Fitting an antibody to a mixed acidic and nonpolar site on a transposase

This site on a Limosilactobacillus fermentum transposase poses a problem of mixed chemistry. Carboxylates lie beside aromatic and aliphatic side chains, so an antibody must cover nonpolar surface without stranding charges away from water or a partner. All structures and binding changes here come from computation, and none has been checked by experiment.

Target sequence: RFHIVSMLTQAFNQVRVAVMKQFDPNTREYRALKNSWRLYLLKSTSLNYTKEYYDRHLRQKVTMAERVGIGLDLDPQLAAGYELLQGAMTAL

Starting antibody Fv: VH: EVQLQQSGAELVRPGALVKLSCKASGFANVIHAIHWVKQRPEQGLEWIGRIIPIVGVTIYDPKFQGKASITADTSSNTAYLQLSSLTSEDTAVYYCARVRFLLGPGTLDYWGQGTSVTVSS VL: DIQMTQSPASLSVSVGETVTITCRASENIDDYLAWYQQKQGKSPQLLVYAASNLADGVPSRFSGSGSGTQYSLKINSLQSEDFGNYYCQHGYDLSPLTFGGGTKLEIK

Predicted structure:
């Protein structure tokens, strides 16, 4: 049970880092995947969908959900990995 | 990629109720909102409202309060638009759309094909 | 609610001309403005996001500009495929979105 979530977490992080490295470190795309990466590992129901904060790395106001969504929009395999991880966390 | 498939055309009578569907496929992400947009014949676009399916939170344009009800079923990746007490003013094409947060909040980059609703006496 | 005032409501122009469509917001929207093109019988398609960025596949003859409450879409050297309807739109996901009234671009 926990082995499946741990495996999907590790796989997701490998994809996230691989996608991140395709971007220049001085871009918001890179920072979206590098900074606050733990947000991608939370259950999606634990994200805040209504409270905005200023994200200094992206230089914009976001909710936690939007912050995750920005990163997931960068790559289809990353988004698919997120959905698999979310499914496993919800089932357990 | 992301595709939004809408339900088929509806021909309905005044006073009736209709429920339209919008199914997301591909790498659909439930953290993204589904928006609904109305377009009457030869008229502009009117935003109706949106839902965030995973938490069920909705926002409506005040003009559609009481007319429209937006719901979602996260297990099927489907959002619904219910229109009640139909009149000729509800004759329109109804689109669903999804944001792409990378392009900015509220940016509707994915659109369904539209559903035609005709209200006739 | 933020009101979007789009002008002109229609234009009748020839291929090769340059047109400008404007959009005014009732309050500052911090460049959170999109432009859409809608061709006859089709869904709207994103042209410009964040006021000035072209969406993928949009020809460079399109450009968006503006800030604060005043925004413009410019189409240089109009092509026959550019005729149709154009809409501006503001919004965050947390607040009601608003479309401008639209601009019908017709061949003269």
């Amino acid at each position: 049970r926990f082995h499946i979530v741990s495996m999907l977490t590790q796989a997701f992080n490998q994809v996230r880092v691989a996608v991140m490295k395709q971007f220049d470190p001085n871009t918001r795309e890179y920072r979206a995947l590098k900074n606050s990466w733990r947000l991608y590992l939370l259950k999606s129901t634990s994200l805040n969908y209504t409270k905005e904060y200023y994200d200094r790395h992206l230089r914009q106001k976001v909710t936690m959900a939007e912050r995750v969504g920005i990163g997931l929009d960068l790559d289809p395999q990353l988004a698919a990995g997120y959905e698999l991880l979310q499914g496993a966390m919800t089932a357990l | 990629e992301v595709q939004l498939q809408q339900s088929g055309a509806e021909l309905v009578r005044p006073g009736a109720l209709v429920k339209l569907s919008c199914k997301a496929s591909g790498f659909a992400n439930v953290i993204h909102a589904i928006h609904w947009v109305k377009q009457r014949p030869e008229q502009g676009l009117e935003w109706i409202g949106r839902i965030i399916p995973i938490v069920g939170v909705t926002i409506y344009d005040p003009k559609f309060q009481g007319k429209a009800s937006i719901t979602a079923d996260t297990s099927s990746n489907t959002a619904y638009l219910q229109l009640s007490s139909l009149t000729s003013e509800d004759t329109a094409v109804y689109y669903c759309a999804r944001v792409r947060f990378l392009l900015g909040p509220g940016t509707l980059d994915y659109w369904g094909q539209g559903t035609s609703v005709t209200v006739s006496s | 609610d933020i009101q979007m005032t789009q002008s002109p409501a229609s234009l009748s122009v020839s291929v090769g001309e340059t047109v400008t469509i404007t959009c005014r917001a009732s309050e500052n929207i911090d460049d959170y403005l999109a432009w859409y093109q809608q061709k006859q019988g089709k869904s709207p398609q994103l042209l410009v996001y964040a006021a000035s960025n072209l969406a993928d596949g949009v020809p460079s003859r399109f450009s968006g500009s503006g800030s604060g409450t005043q925004y413009s879409l410019k189409i240089n050297s109009l092509q026959s495929e550019d005729f149709g309807n154009y809409y501006c739109q503001h919004g965050y996901d947390l607040s009601p979105l608003t479309f401008g009234g639209g601009t019908k671009l017709e061949i003269k």

H: and L: mark the heavy and light chains, each numbered sequentially; residues without a prefix belong to the target. Initially, CDR-H1 and CDR-H2 meet around Y49, CDR-H3 lies along the helix from E66 to D73, and CDR-L3 reaches T50, E52 and T63. Each round is compared with the baseline, the best design so far.

Round 1 makes H:L102E, a predicted loss. The CDR-H3 leucine packs against D73 and L74 and hydrogen bonds to D73 through its backbone. The variant cannot be placed reliably, but a carboxylate beside D73 would plausibly be repelled.

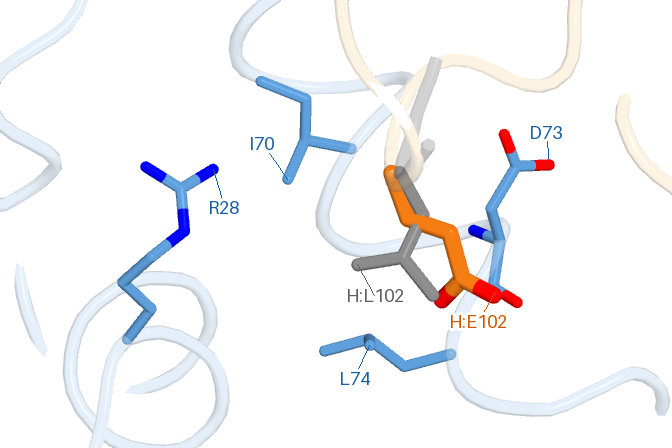
H:L102E near R28, I70, D73 and L74, with the old side chain gray, the new one orange and target residues blue. These views use one predicted model apiece and draw its polar contacts as dashes; some don't hold up in repeat predictions, and the text doesn't count them.

In round 2, H:R100Q is predicted to impair binding severely. This CDR-H3 arginine rests against D73, while the glutamine variant has no dependable pose. Losing a positive charge near an acid may matter, although no salt bridge is modelled there.

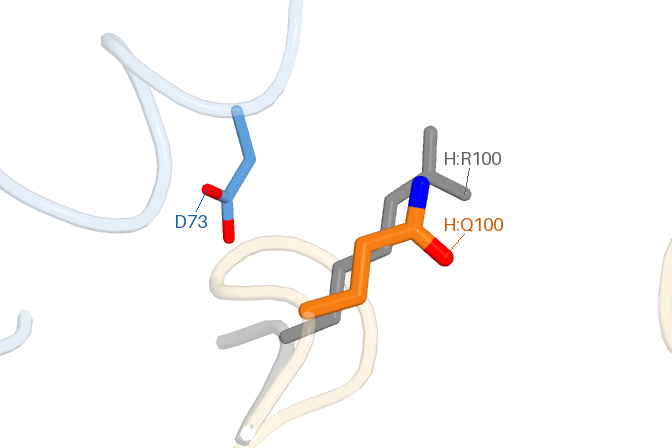
H:R100Q beside D73, overlaid on the baseline pose.

H:I31S, in round 3, is far inferior by the score. The isoleucine in CDR-H1 packs against Y49 and V68. The variant's placement is uncertain, but a small polar serine seems a poor cover for that nonpolar patch.

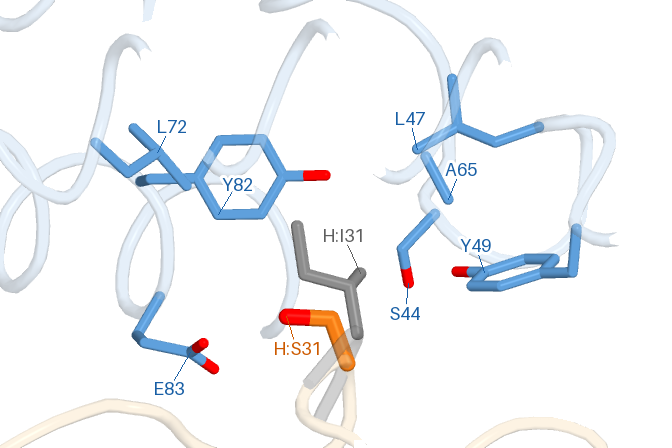
H:I31S near L47, Y49 and A65, overlaid on the baseline pose.

Round 4 combines H:F27K+H:R100K for a large predicted loss. It replaces a CDR-H1 ring lying on P76 and the arginine against D73, leaving no trustworthy pose. Lysine retains the charge at H:100, but either mutation could be responsible.

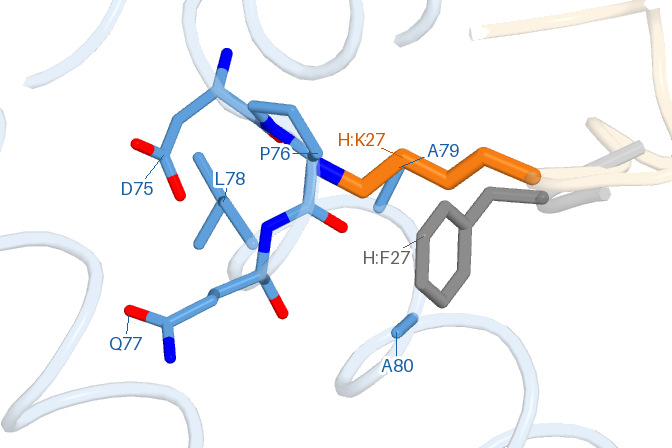
H:F27K near D75, P76 and A79, overlaid on the baseline pose.

H:I54M+H:R100P is predicted to be harmful in round 5. H:I54 in CDR-H2 originally contacts T45 and Y49, and H:R100 contacts D73; the new arrangement is unresolved. Methionine is more flexible than isoleucine and proline constrains the backbone, but their effects cannot be separated.

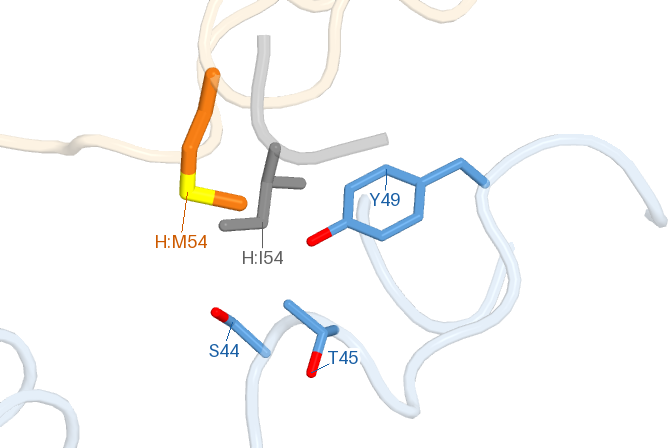
H:I54M beside S44, T45 and Y49.

Round 6 brings L:D93S+L:L94S, which is predicted to improve binding and becomes the baseline. In CDR-L3, L:D93 has no persistent contact, and its serine replacement just grazes E52 and K61. L:94 trades packing on T50, E52 and T63 for backbone and side-chain hydrogen bonds to E52. Removing an acid and supplying a donor both seem suited to this glutamate.

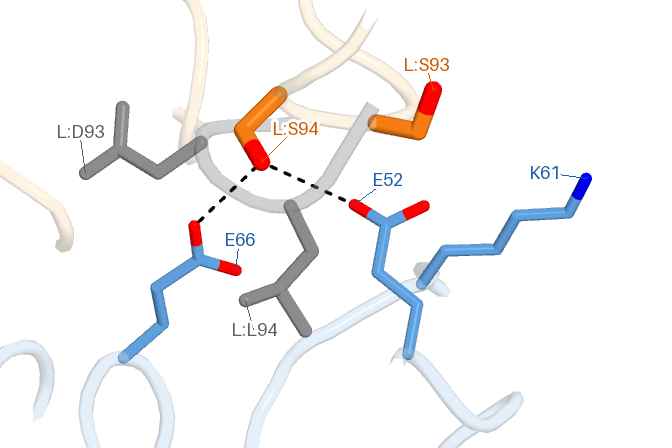
L:D93S+L:L94S near E52, K61 and E66, with the old binder overlaid on the new pose.

In round 7, H:V30G+H:I31F gives a heavy predicted loss. In this baseline H:V30 packs against Y82 and E83, and H:I31 against A65, V68 and Y82. The variant has no reliable placement. Glycine removes packing surface and phenylalanine may crowd the patch, so either could hurt.

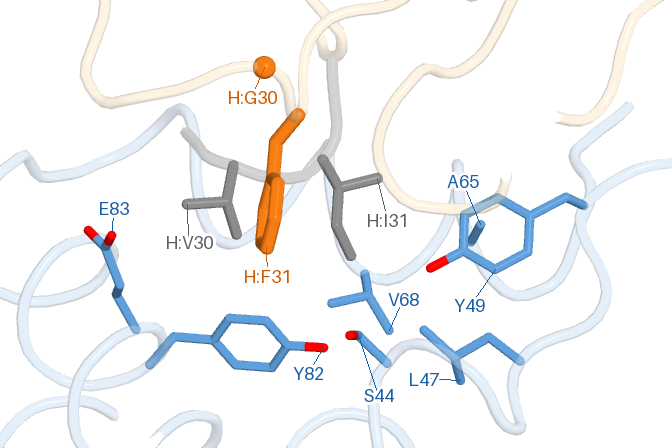
H:V30G+H:I31F near A65, V68, Y82 and E83, overlaid on the baseline pose.

H:F101R+H:L102T, in round 8, is inferior by the score. The arginine forms a salt bridge with D73 but gives up the phenylalanine's packing on E66, and its backbone bonds to R28 instead of D73. Threonine still touches D73 and L74 but loses the leucine's backbone bonds to R28 and D73, while H:R100 leaves D73. The new ion pair apparently cannot repay these losses.

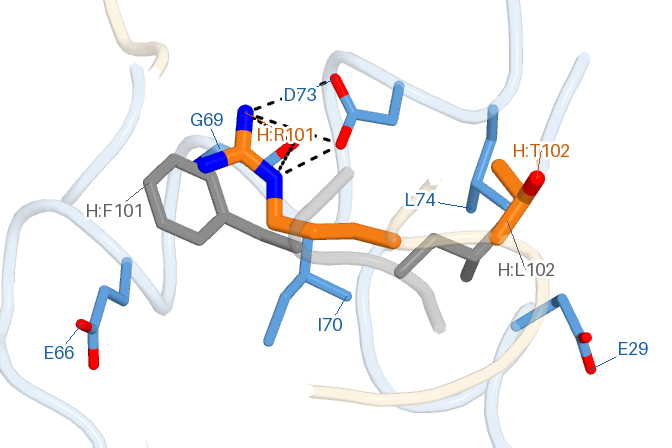
H:F101R+H:L102T near E66, G69, I70, D73 and L74.

Round 9 tests L:D30G+L:S93I and is predicted to impair binding. L:30 in CDR-L1 makes no lasting contact either way. At L:93, isoleucine replaces a light touch on E52 and K61 with packing on E66. It offers that carboxylate no side-chain donor, though a more flexible CDR-L1 could also contribute.

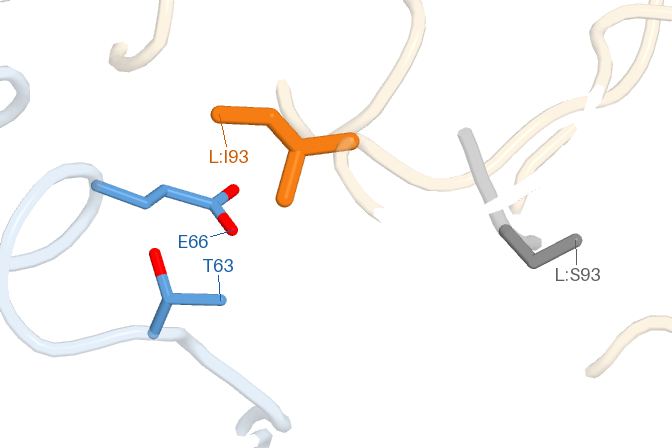
L:S93I beside T63 and E66, with the old binder overlaid on the new pose.

H:V55D is a predicted loss in round 10. The CDR-H2 valine packs against T45 and Y49, whereas aspartate only brushes Y49. H:N29 also loses G69, L72 and D73, although H:H32 and H:R98 engage D73 and H:I31 gains Y49. A nonpolar side chain appears better suited here.

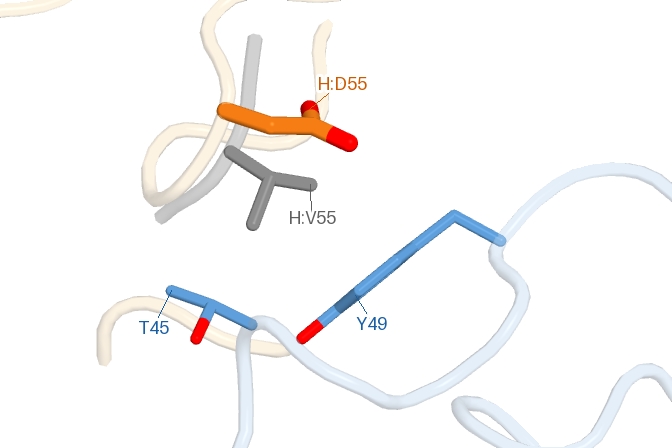
H:V55D beside T45 and Y49.

In round 11, H:G104L+L:S93D is predicted to be very harmful. The CDR-H3 glycine skims Q60, and leucine adds only a faint contact with R28. Aspartate at L:93 stays near E52 and loses K61. These marginal contacts explain little; restored repulsion and a strained loop are both possible.

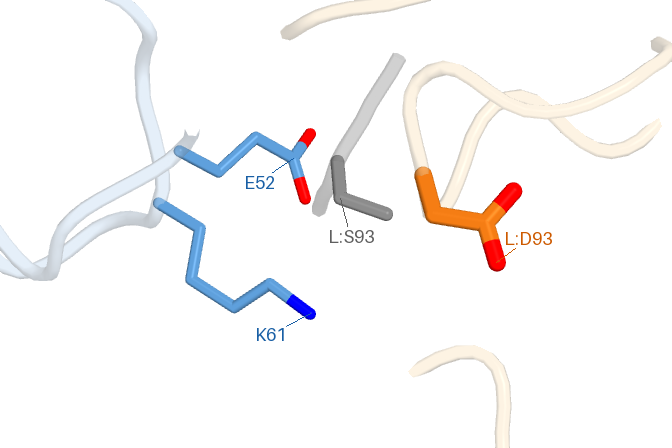
L:S93D near E52 and K61.

Round 12 introduces H:I54E+L:Y92T, which is superior by the score and is carried forward. Glutamate keeps the isoleucine's packing on Y49 and adds a hydrogen bond to S44, plausibly using its stem for one and its tip for the other. L:92 shifts from grazing K61 to grazing E52, and the L:S93 backbone bonds to E52. CDR-H3 gives up several D73 contacts while reaching Q60 and gaining packing on I70. Neither mutation can claim the gain alone.

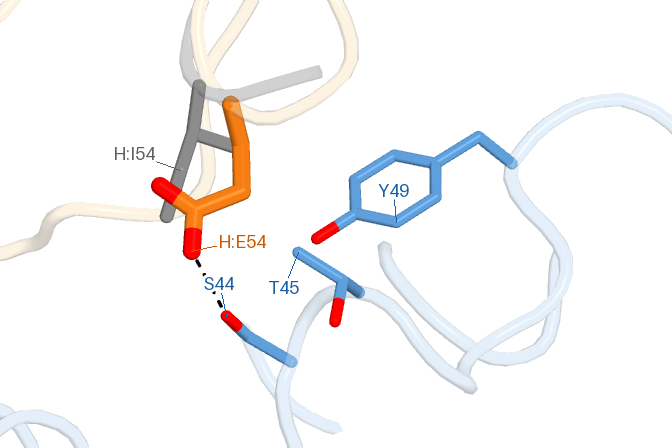
H:I54E beside S44, T45 and Y49.

H:A28L+H:N29D, in round 13, is predicted to impair binding. Leucine turns the alanine's slight contacts into packing on L72, A79 and E83. Aspartate, however, loses the asparagine's packing on L72 and its hydrogen bonds to D73 and the G69 backbone, probably because it lacks the amide donor. H:R98 gains a salt bridge to D73 without rescuing the pair.

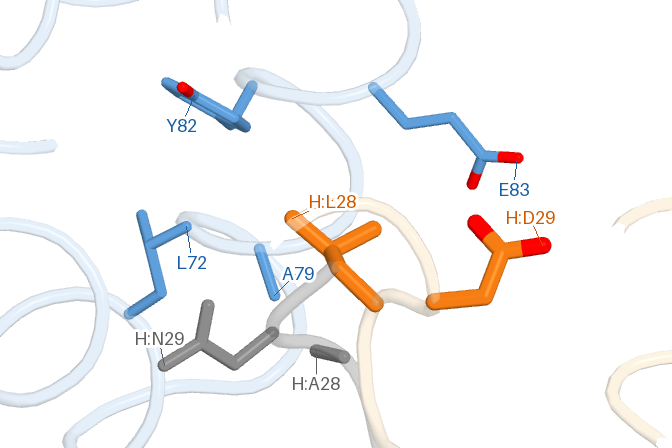
H:A28L+H:N29D near L72, A79, Y82 and E83, with the old binder overlaid on the new pose.

Round 14 makes L:T92V, a large predicted loss. Threonine only glances off E52, and valine has no stable contact. Their shapes are similar, which points to the hydroxyl, but the contacts do not explain so large an effect.

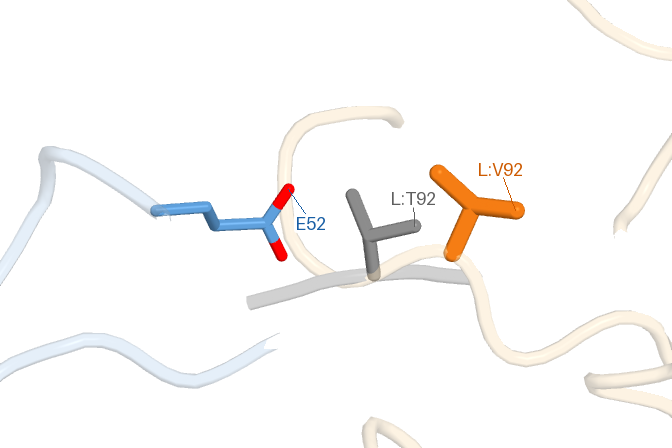
L:T92V near E52.

In round 15, L:T92V+L:S93Y is predicted to be harmless, roughly level with the baseline, which stays. Valine again loses E52. Tyrosine drops the serine's backbone bond to E52 but still packs there and bonds to E66, adding packing on K61, V62 and E66 and a bond to the K61 backbone. H:E54 loses Y49, and L:S94 a bond to E52. Since valine alone fares so badly, tyrosine appears to compensate.

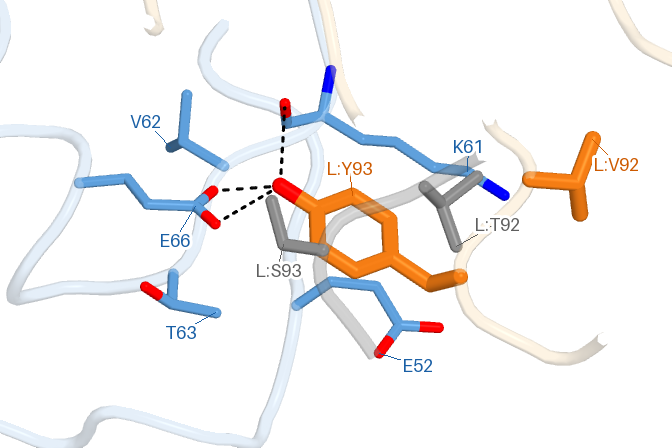
L:T92V+L:S93Y near E52, K61, V62 and E66, with the old binder overlaid on the new pose.

H:A28G+L:Y32E is inferior by the score in round 16. Glycine loses the alanine's faint contact with P76. In CDR-L1, the tyrosine packs along K61 and bonds to its backbone, whereas glutamate forms a salt bridge with it. H:R98 pairs with D73, and L:S93 replaces L:S94 in a bond to E52. The ring may be worth more than the ion pair, though glycine could share the blame.

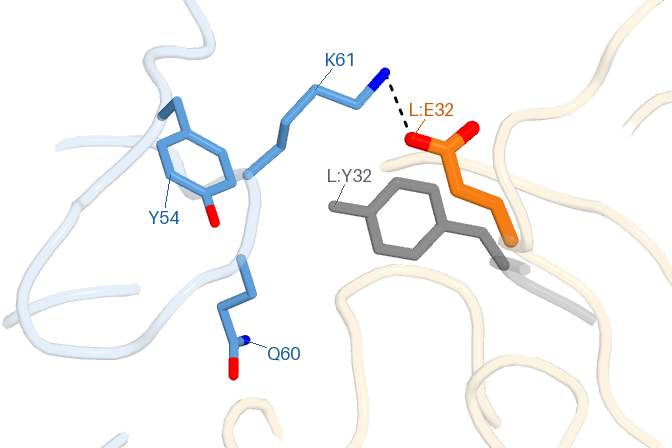
L:Y32E near Y54, Q60 and K61.

Round 17 makes H:F101D, a predicted gain that becomes the baseline. Aspartate keeps the backbone bond to Q60 and packing on E66 and I70, loses G69, and sits close to the like charge of E66. That local chemistry does not explain the gain. It may come from CDR-H1 resettling, as H:F27 gains D73, D75 and P76 while H:N29 releases G69, L72 and D73.

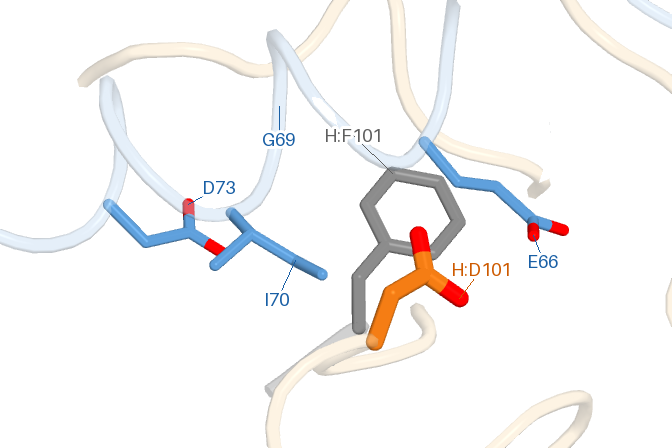
H:F101D near E66, G69, I70 and D73.

In round 18, H:I31T is predicted to impair binding sharply. Packing on Y49 and V68 dissolves into weak touches on these and on L47, A65, G69 and Y82. Nearby, H:F27 loses A79, H:A28 loses L72, and H:H32 loses its bond to the G69 backbone. Threonine keeps the branching but is smaller and more polar, suggesting that isoleucine's fit supports the whole loop.

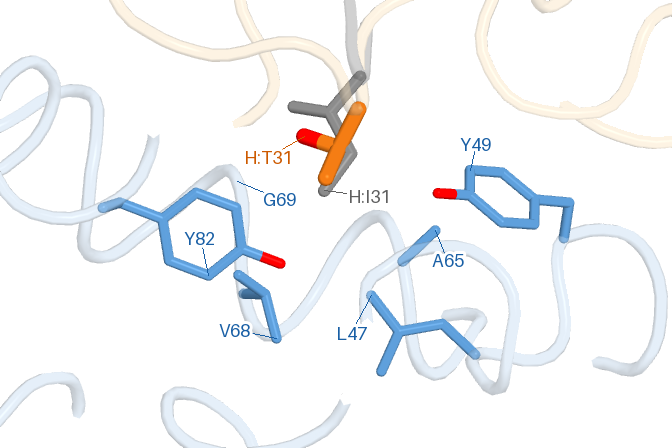
H:I31T near L47, Y49, A65, V68, G69 and Y82.

The best design is the one from round 17, carrying H:I54E+H:F101D+L:Y92T+L:D93S+L:L94S. It is far superior to the start by the score, and its interface is modelled with confidence.

Final antibody Fv: VH: EVQLQQSGAELVRPGALVKLSCKASGFANVIHAIHWVKQRPEQGLEWIGRIIPEVGVTIYDPKFQGKASITADTSSNTAYLQLSSLTSEDTAVYYCARVRDLLGPGTLDYWGQGTSVTVSS VL: DIQMTQSPASLSVSVGETVTITCRASENIDDYLAWYQQKQGKSPQLLVYAASNLADGVPSRFSGSGSGTQYSLKINSLQSEDFGNYYCQHGTSSSPLTFGGGTKLEIK

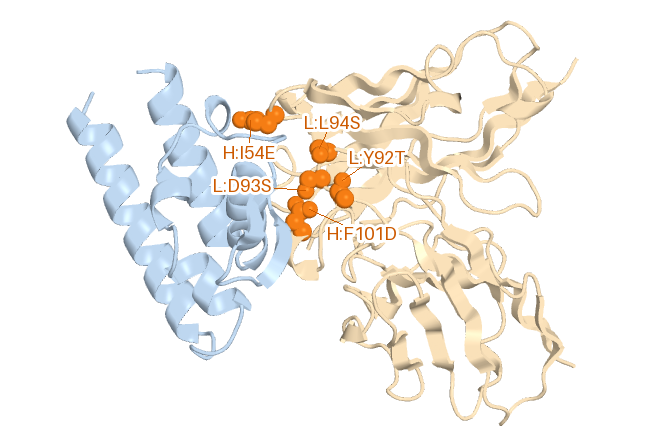
The final complex, with the target pale blue, the binder pale orange and side chains that differ from the start as orange spheres.

The predictions favor nonpolar cover for Y49 and V68, above all isoleucine at H:31, supported on Y49 by H:I52 and H:V55. Glutamate at H:54 can extend this patch to S44. In the final model, H:F27 lies over P76 and A79, H:L102 packs against R28, E29 and I70, and L:Y32 runs along K61. The target's acids mostly receive donors: H:H32 and H:R98 at D73, and L:S93 at E52 and E66. Threonine is favored over valine at L:92 when serine follows it, and arginine is worth keeping at H:100, although it makes no final contact.

The predictions argue against small polar residues at H:31, aspartate at H:55, glutamate at H:102 and, less directly, aspartate at H:29 or L:93. Charge alone is an unreliable guide, since several variants with new salt bridges are predicted losses, while aspartate at H:101 is a predicted gain despite lying beside E66.